# Substitutions in a minibinder against a Halomonas elongata protein

The surface covered by the binder was a largely helical patch, where small alanine and threonine side chains lay among acidic ones, bordered by loops and strands. It belongs to a carboxypeptidase regulatory-like domain-containing protein from Halomonas elongata.

Target sequence: MPRQVDFPEAEYAALEKTGNAALSGRLTLDTASGTVVGGGETISVAPVTTYSAEAAEQALAGRAVERADPRARAYTHTTRTDGNGYFMLRGLPSGNFYVSGSLVDPTSGQRRVIIHEVGLRDGQHREIQLNR

Starting 92-residue binder: MTAEELLEEFKRSLQYQFWRRAVERKRAEGGIDERIVAKELRMARGLAVLLRMRARREGFSPEEIRRMRRELSRQMRQYLRDLLEESRRRRQ

The predicted pose of the binder on its target:
């Protein structure tokens, strides 16, 4: 899907790329057959902006999202879950973030996207359940 | 929290305030014309998406979300139209 929201220079200029907050959590998916663990999956943490909100909404709707402008990608932090679905990211600035992951629902074979909006204060370590 | 309270909180958000400041800067630099209105309405699409995402997170129904989006859009359009008219008057 092409992006309808232009890259918002002023929003990004006001953001820091790094800081001393941290985020940890576990990626899971609730299915009719029980909870599935998202081991070995990519976790993406991007600041909430008018630009990233469009991408998040499209991804939650199951749509392919146009690759982000390189200037926006410079603010995105990534990691991978371990075999039990746990992840950790350090060096995050304060702010609000879309925390994203995906995993395959084994009953349907469909890849399901999970996105939560998470706020971090300076120096905070926050633990979440990234689940749907 | 009510739909009205969420909308008022949203208008205090950094993203909404940055949009307002960008419009005000253009107003101050040479005034608002039709091209600027069209551009700022396009940027406002991102604000509508952000509001919708926030409202879903807070558990508002689809109907409430549609109402909030329409009201935000109406307010932003009126604000830009008022500035457009102001700028036209100054050019006379």
């Amino acid at each position: 899907m092409p992006r309808q929201v232009d890259f918002p220079e002023a929003e990004y200029a006001a953001l820091e790329k790094t800081g001393n907050a941290a985020l940890s959590g576990r990626l899971t998916l609730d299915t009719a057959s029980g909870t599935v663990v998202g081991g070995g999956e990519t976790i993406s943490v991007a600041p909430v902006t008018t630009y990233s909100a469009e991408a998040a909404e499209q991804a939650l709707a199951g749509r392919a999202v146009e690759r982000a402008d390189p200037r926006a990608r410079a603010y995105t932090h990534t990691t991978r879950t371990d075999g039990n679905g746990y992840f950790m990211l350090r060096g995050l600035p304060s702010g609000n973030f879309y925390v994203s992951g995906s995993l395959v629902d084994p009953t349907s074979g469909q890849r399901r996207v999970i996105i939560h909006e998470v706020g971090l204060r300076d120096g905070q370590h926050r633990e979440i359940q990234l689940n749907r | 929290m009510t739909a009205e309270e969420l909308l008022e909180e949203f208008k205090r958000s950094l993203q909404y305030q940055f949009w307002r400041r960008a419009v005000e800067r253009k107003r101050a630099e040479g005034g608002i014309d039709e091209r600027i209105v069209a551009k700022e309405l396009r940027m406002a699409r991102g604000l509508a998406v952000l509001l919708r995402m926030r409202a879903r997170r807070e558990g508002f129904s689809p109907e409430e979300i549609r109402r909030m989006r329409r009201e935000l859009s109406r307010q932003m359009r009126q604000y830009l139209r008022d500035l457009l008219e102001e700028s036209r008057r100054r050019r006379q």

All structures were modelled, and each verdict reflects a predicted interface, with no affinity measured. The binder met the target through its second and third helices. Each round altered the current lead, the best design up to that point, and was judged against it.

## Round 1: M to Q at position 43, V to I at position 49

Both substitutions fell in helix 3, where M43 had rested against target P8 and V49 against target A53 and E57. Carrying both, the binder was predicted to bind more strongly and became the current lead.

Q43 lay against target V5 and D6 and hydrogen-bonded to the D6 backbone, while the longer I49 added target E54. An amide suits exposed backbone and extra carbon can improve packing, so either substitution could have helped.

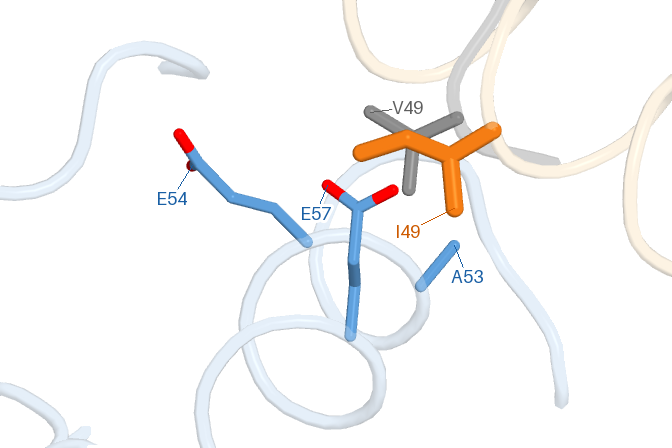
V to I at binder position 49 beside target A53, E54 and E57, with the old side chain gray, the new one orange and target residues blue. Here and below, any dashes link polar atoms that lie close in one sampled model; the discussion ignores those that don't recur across predictions.

## Round 2: Q to N at position 15, A to S at position 22

In helix 2, Q15 had touched target E11 and T50, whereas A22 had no lasting contact. On this prediction, the pair would weaken binding, so it was dropped.

N15 hydrogen-bonded to target E11 but no longer packed against either residue, and S22 made no stable contact. Asparagine, one carbon shorter, may have lacked the reach.

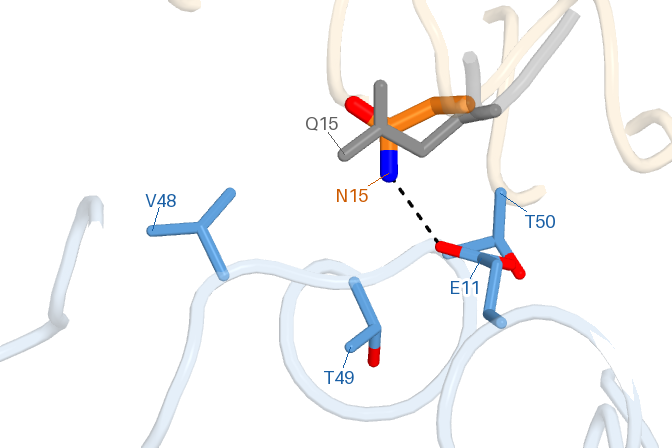
Q to N at binder position 15, with target E11, V48, T49 and T50.

## Round 3: Q to N at position 15, R to A at position 70

Q15, which lay against target E11 and T50, was again shortened, now alongside replacement of R70, a helix 4 residue without lasting target contacts. With both present, the modelled hold loosened, and the current lead stayed.

N15 again traded packing for a hydrogen bond to target E11, and A70 stayed clear. Two setbacks sharing N15 implicated it, though it was never tested alone.

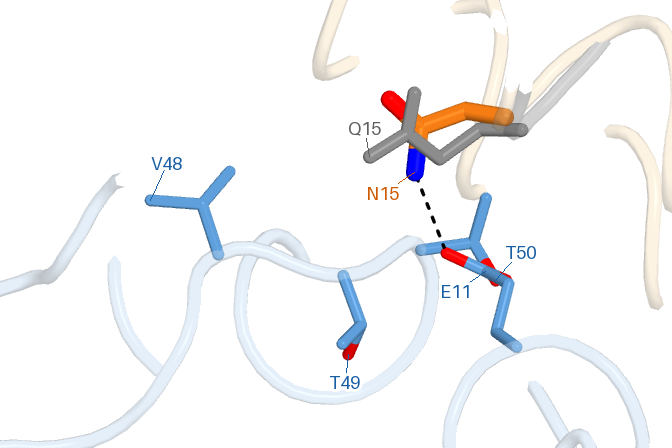
Q to N at binder position 15, near target E11 and T50.

## Round 4: Q to A at position 15, I to V at position 49

Q15 had spanned target E11 and T50, and I49 had covered target A53, E54 and E57. Honestly, this mutant looked like a large step backward in predicted binding, and it was discarded.

A15 only grazed glutamine's partners, and V49 lost target E54. Trimming both side chains probably left the interface underfilled.

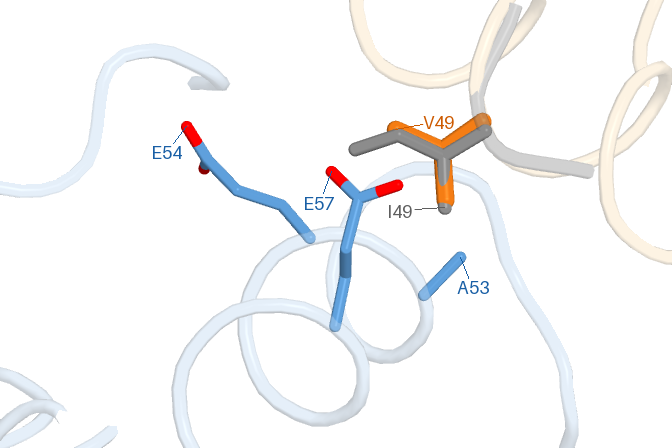
I to V at binder position 49, with target A53, E54 and E57.

## Round 5: L to K at position 47

L47, in helix 3, had rested on target T50. Carrying lysine, the binder formed a weaker predicted interaction than the current lead, which was kept.

K47 still touched target T50, but binder K39 lost its salt bridge to target D6 and binder Q43 its backbone hydrogen bond there. A flexible, charged side chain may have seated this helix less well.

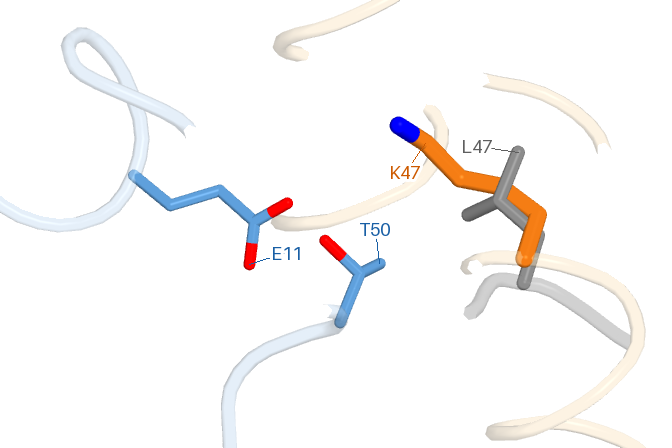
L to K at binder position 47, with target E11 and T50.

## Round 6: G to R at position 46, R to Q at position 57

In helix 3, G46 had just brushed target V5, T50 and A53, while R57 formed a salt bridge with target E117. The prediction was for much weaker binding, and neither substitution was retained.

R46 pressed against target V5, and Q57 touched target H116 and E117, hydrogen-bonding to the latter's backbone. The binder shifted and lost bonds to target D6, perhaps because arginine needed room that glycine had not.

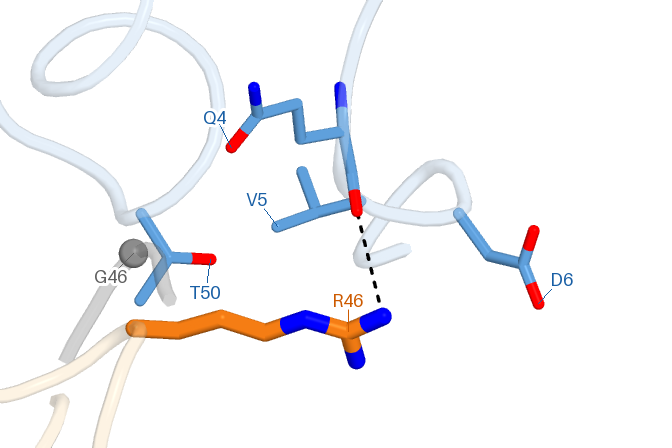
G to R at binder position 46, with target Q4, V5, D6 and T50.

## Round 7: I to L at position 49

I49 had lain across target A53, E54 and E57. With leucine there, the computed hold loosened sharply, so isoleucine stayed.

L49 touched the same residues, although binder Q15 lost target T50. These contacts hardly explain so large an effect. Leucine branches farther from the backbone, so shape may have mattered.

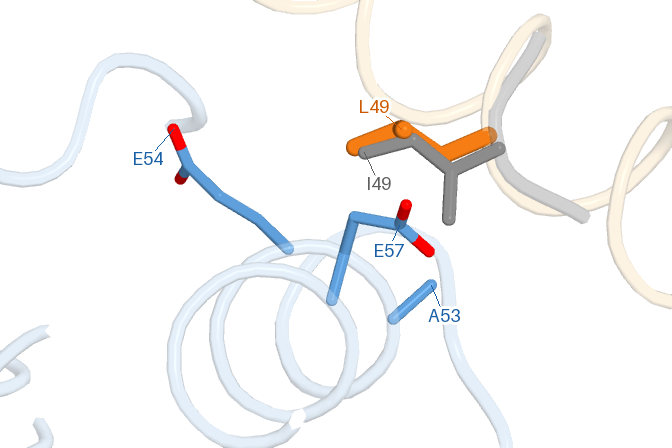
I to L at binder position 49, with target A53, E54 and E57.

## Round 8: R to A at position 70, S to A at position 73

Neither R70 nor S73, both in helix 4, had consistently touched the target. The double mutant looked like a wash in predicted binding and was not adopted.

Neither alanine engaged the target. This apparent tolerance of A70 strengthened the case against N15 in round 3.

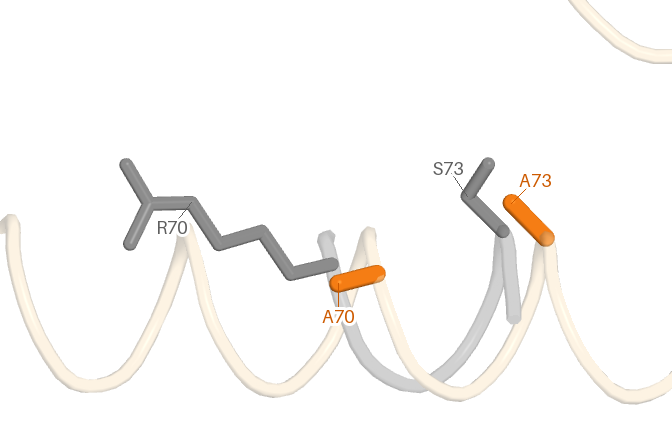
R to A at binder position 70 and S to A at position 73, with no target residue close enough to draw.

## Round 9: L to F at position 47, R to K at position 52

L47 had touched target T50, and R52, also in helix 3, had both packed and formed a salt bridge with target E57. Carrying both substitutions, the binder was expected to bind less strongly, leaving the current lead in place.

F47 still met target T50, while K52 kept the bridge without the packing. Binder Q15 and F18 lost target T50 and E11, respectively. The ring's bulk or the loss of arginine's broad tip could have been responsible.

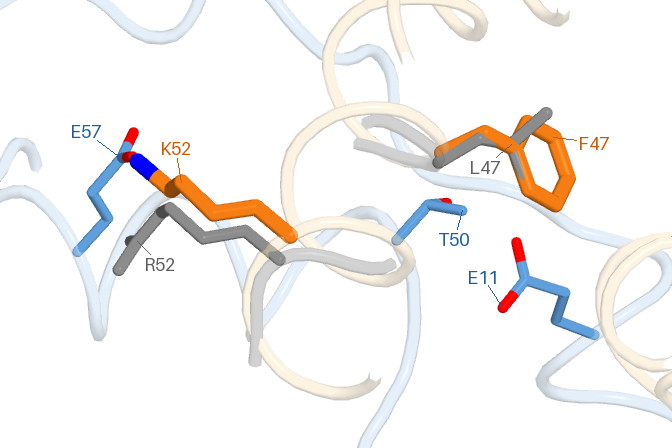
L to F at binder position 47 and R to K at position 52, with target E11, T50 and E57.

## Round 10: I to L at position 49, L to F at position 50

I49 had covered target A53, E54 and E57, and its neighbour L50 had sat on target T50 and A53. On this prediction, binding would be far weaker, and the pair was rejected.

The binder could not be placed reliably, leaving no contacts to interpret. L49 had already fared badly alone, so the role of F50 was unclear.

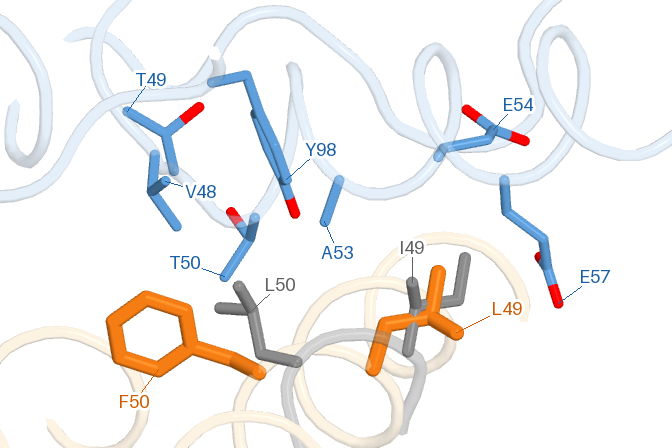
I to L at binder position 49 and L to F at position 50, with target T50, A53, E54 and E57.

## Round 11: L to I at position 47, L to F at position 50

Both leucines had touched target T50, with L50 also reaching target A53. With both replaced, the predicted hold loosened, and the current lead stood.

I47 nearly lost target T50. F50 added target V48 and T49, but binder M53 lost target E57 and Y98. The ring may have displaced neighbouring packing, though I47 could share the blame.

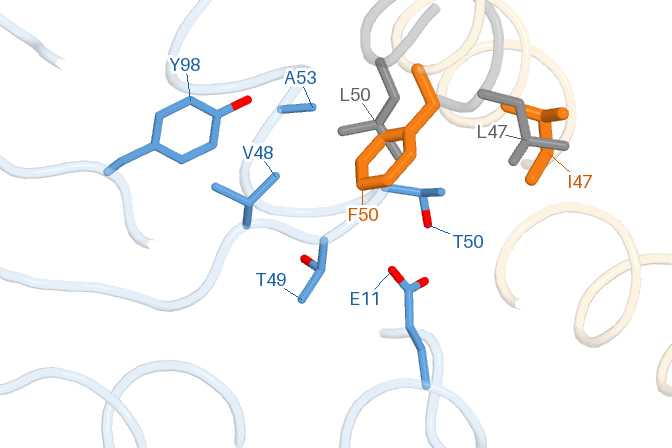
L to I at binder position 47 and L to F at position 50, with target V48, T49, T50 and A53.

## Round 12: I to V at position 49, L to R at position 50

I49 had rested on target A53, E54 and E57, and L50 on target T50 and A53. The mutant looked like a step backward in modelled binding and was set aside.

V49 kept isoleucine's partners this time. R50 left target T50 but touched target V48, hydrogen-bonded to target Y98 and formed a salt bridge with target E117. Those gains apparently could not offset poorer packing at one or both positions.

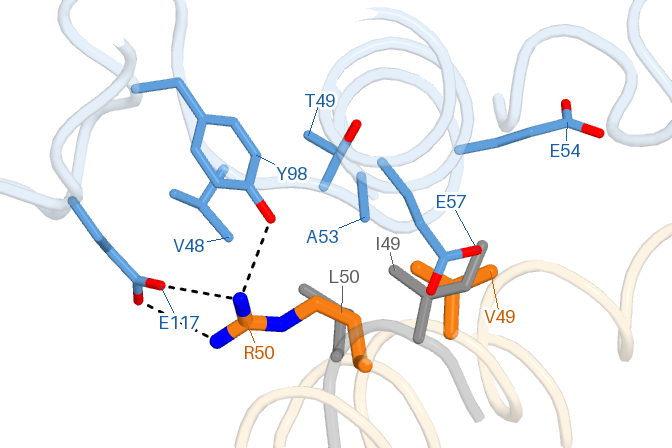
I to V at binder position 49 and L to R at position 50, with target A53, Y98 and E117.

## Round 13: R to S at position 42, G to N at position 46

In helix 3, R42 had skimmed target Q4 and V5, and G46 target V5, T50 and A53. Carrying both substitutions, the binder formed a far weaker predicted interaction, so neither was kept.

S42 had no stable partner. N46 met target V5 and hydrogen-bonded to the target's D6 backbone, but the binder docked differently. As in round 6, replacing glycine accompanied movement, suggesting crowding, although neither round isolated it.

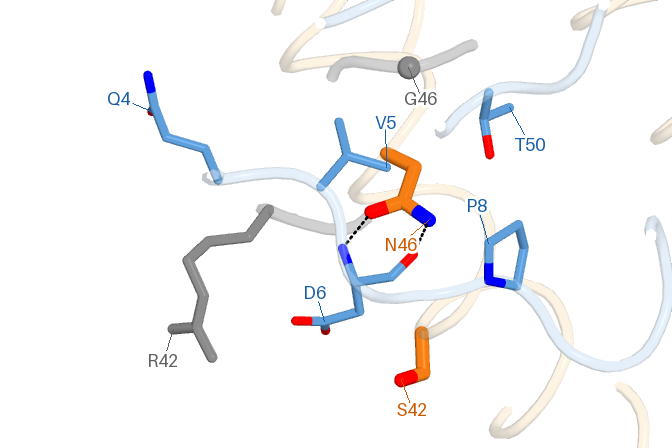
R to S at binder position 42 and G to N at position 46, with target Q4, V5 and D6.

## Round 14: R to W at position 57

R57 had formed a salt bridge with target E117. On this prediction, tryptophan would strengthen binding, and this design became the current lead.

W57 lay against target H116 and E117 and hydrogen-bonded to the E117 backbone, while binder M53 regained target L60. The broad ring probably repaid the lost bridge. Q57 had made similar contacts in round 6, which cast further suspicion on R46.

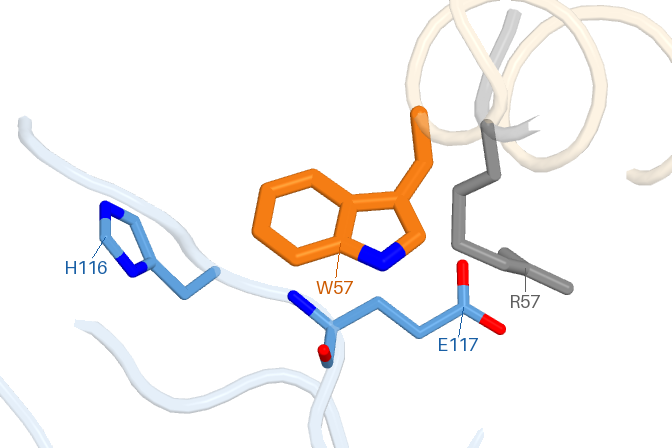
R to W at binder position 57, with target H116 and E117.

## Round 15: M to F at position 53, W to R at position 57

M53, in helix 3, had touched target A56, E57, L60 and Y98, and W57 had covered target H116 and E117. With both substitutions, the computed hold tightened, giving a new current lead.

F53 kept methionine's partners and added target A53, while R57 restored the bridge to target E117. Only F53 separated this design from the round 1 lead, so it earned the credit for that gain. Its rigid ring probably filled this largely nonpolar patch better.

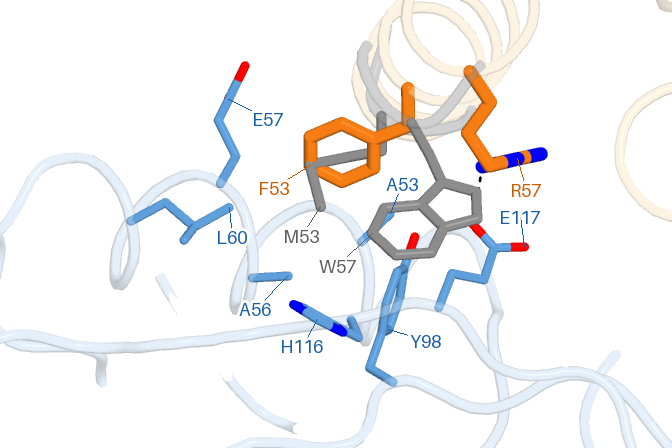
M to F at binder position 53 and W to R at position 57, with target A56, L60, Y98 and E117.

## Round 16: L to W at position 50

L50 had nestled against target T50 and A53. The tryptophan mutant looked like a major step backward in predicted binding, and leucine stayed.

No trustworthy placement emerged. Together with the phenylalanine and arginine variants, this suggested limited room at position 50.

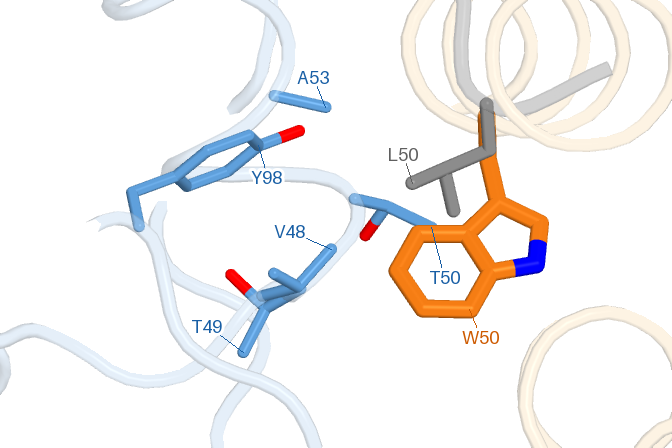
L to W at binder position 50, with target V48, T49, T50, A53 and Y98.

## What this target wants from a binder

The best design came from round 15, with a confidently modelled interface and far better predicted binding than the start. It carried M to Q at position 43, V to I at position 49 and M to F at position 53.

Final sequence: MTAEELLEEFKRSLQYQFWRRAVERKRAEGGIDERIVAKELRQARGLAILLRFRARREGFSPEEIRRMRRELSRQMRQYLRDLLEESRRRRQ

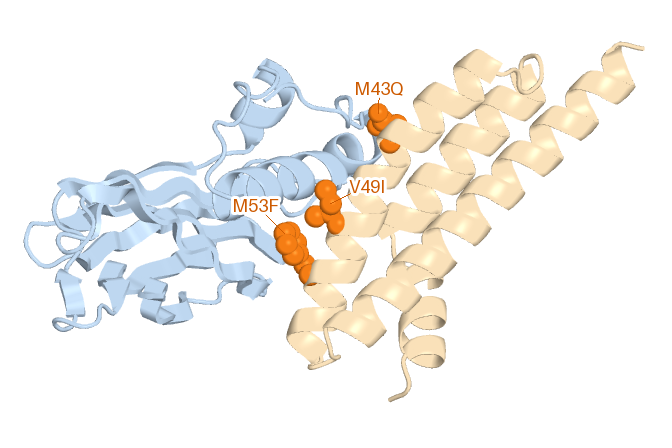
The final complex, with the target pale blue, the binder pale orange and side chains differing from the start as orange spheres.

The predictions favored a closely fitted nonpolar core on binder helix 3: leucines at 47 and 50 over target T50, isoleucine at 49 across target A53, E54 and E57, and phenylalanine at 53 against target A56, L60 and Y98. In helix 2, Q15 and F18 covered target E11.

Around that core, the favored design used polar side chains. Binder Q43 bonded to the target's D6 backbone, and salt bridges joined binder K39 and R42 to target D6, binder R45 and R52 to target E57, and binder R57 to target E117. Tryptophan also suited position 57, but was never tried with F53.

The predictions argued against leucine at 49, lysine at 47 and tryptophan at 50. Less directly, they discouraged shortening Q15, replacing G46 or otherwise enlarging L50. They favored preserving the fit over adding contacts that disturbed it.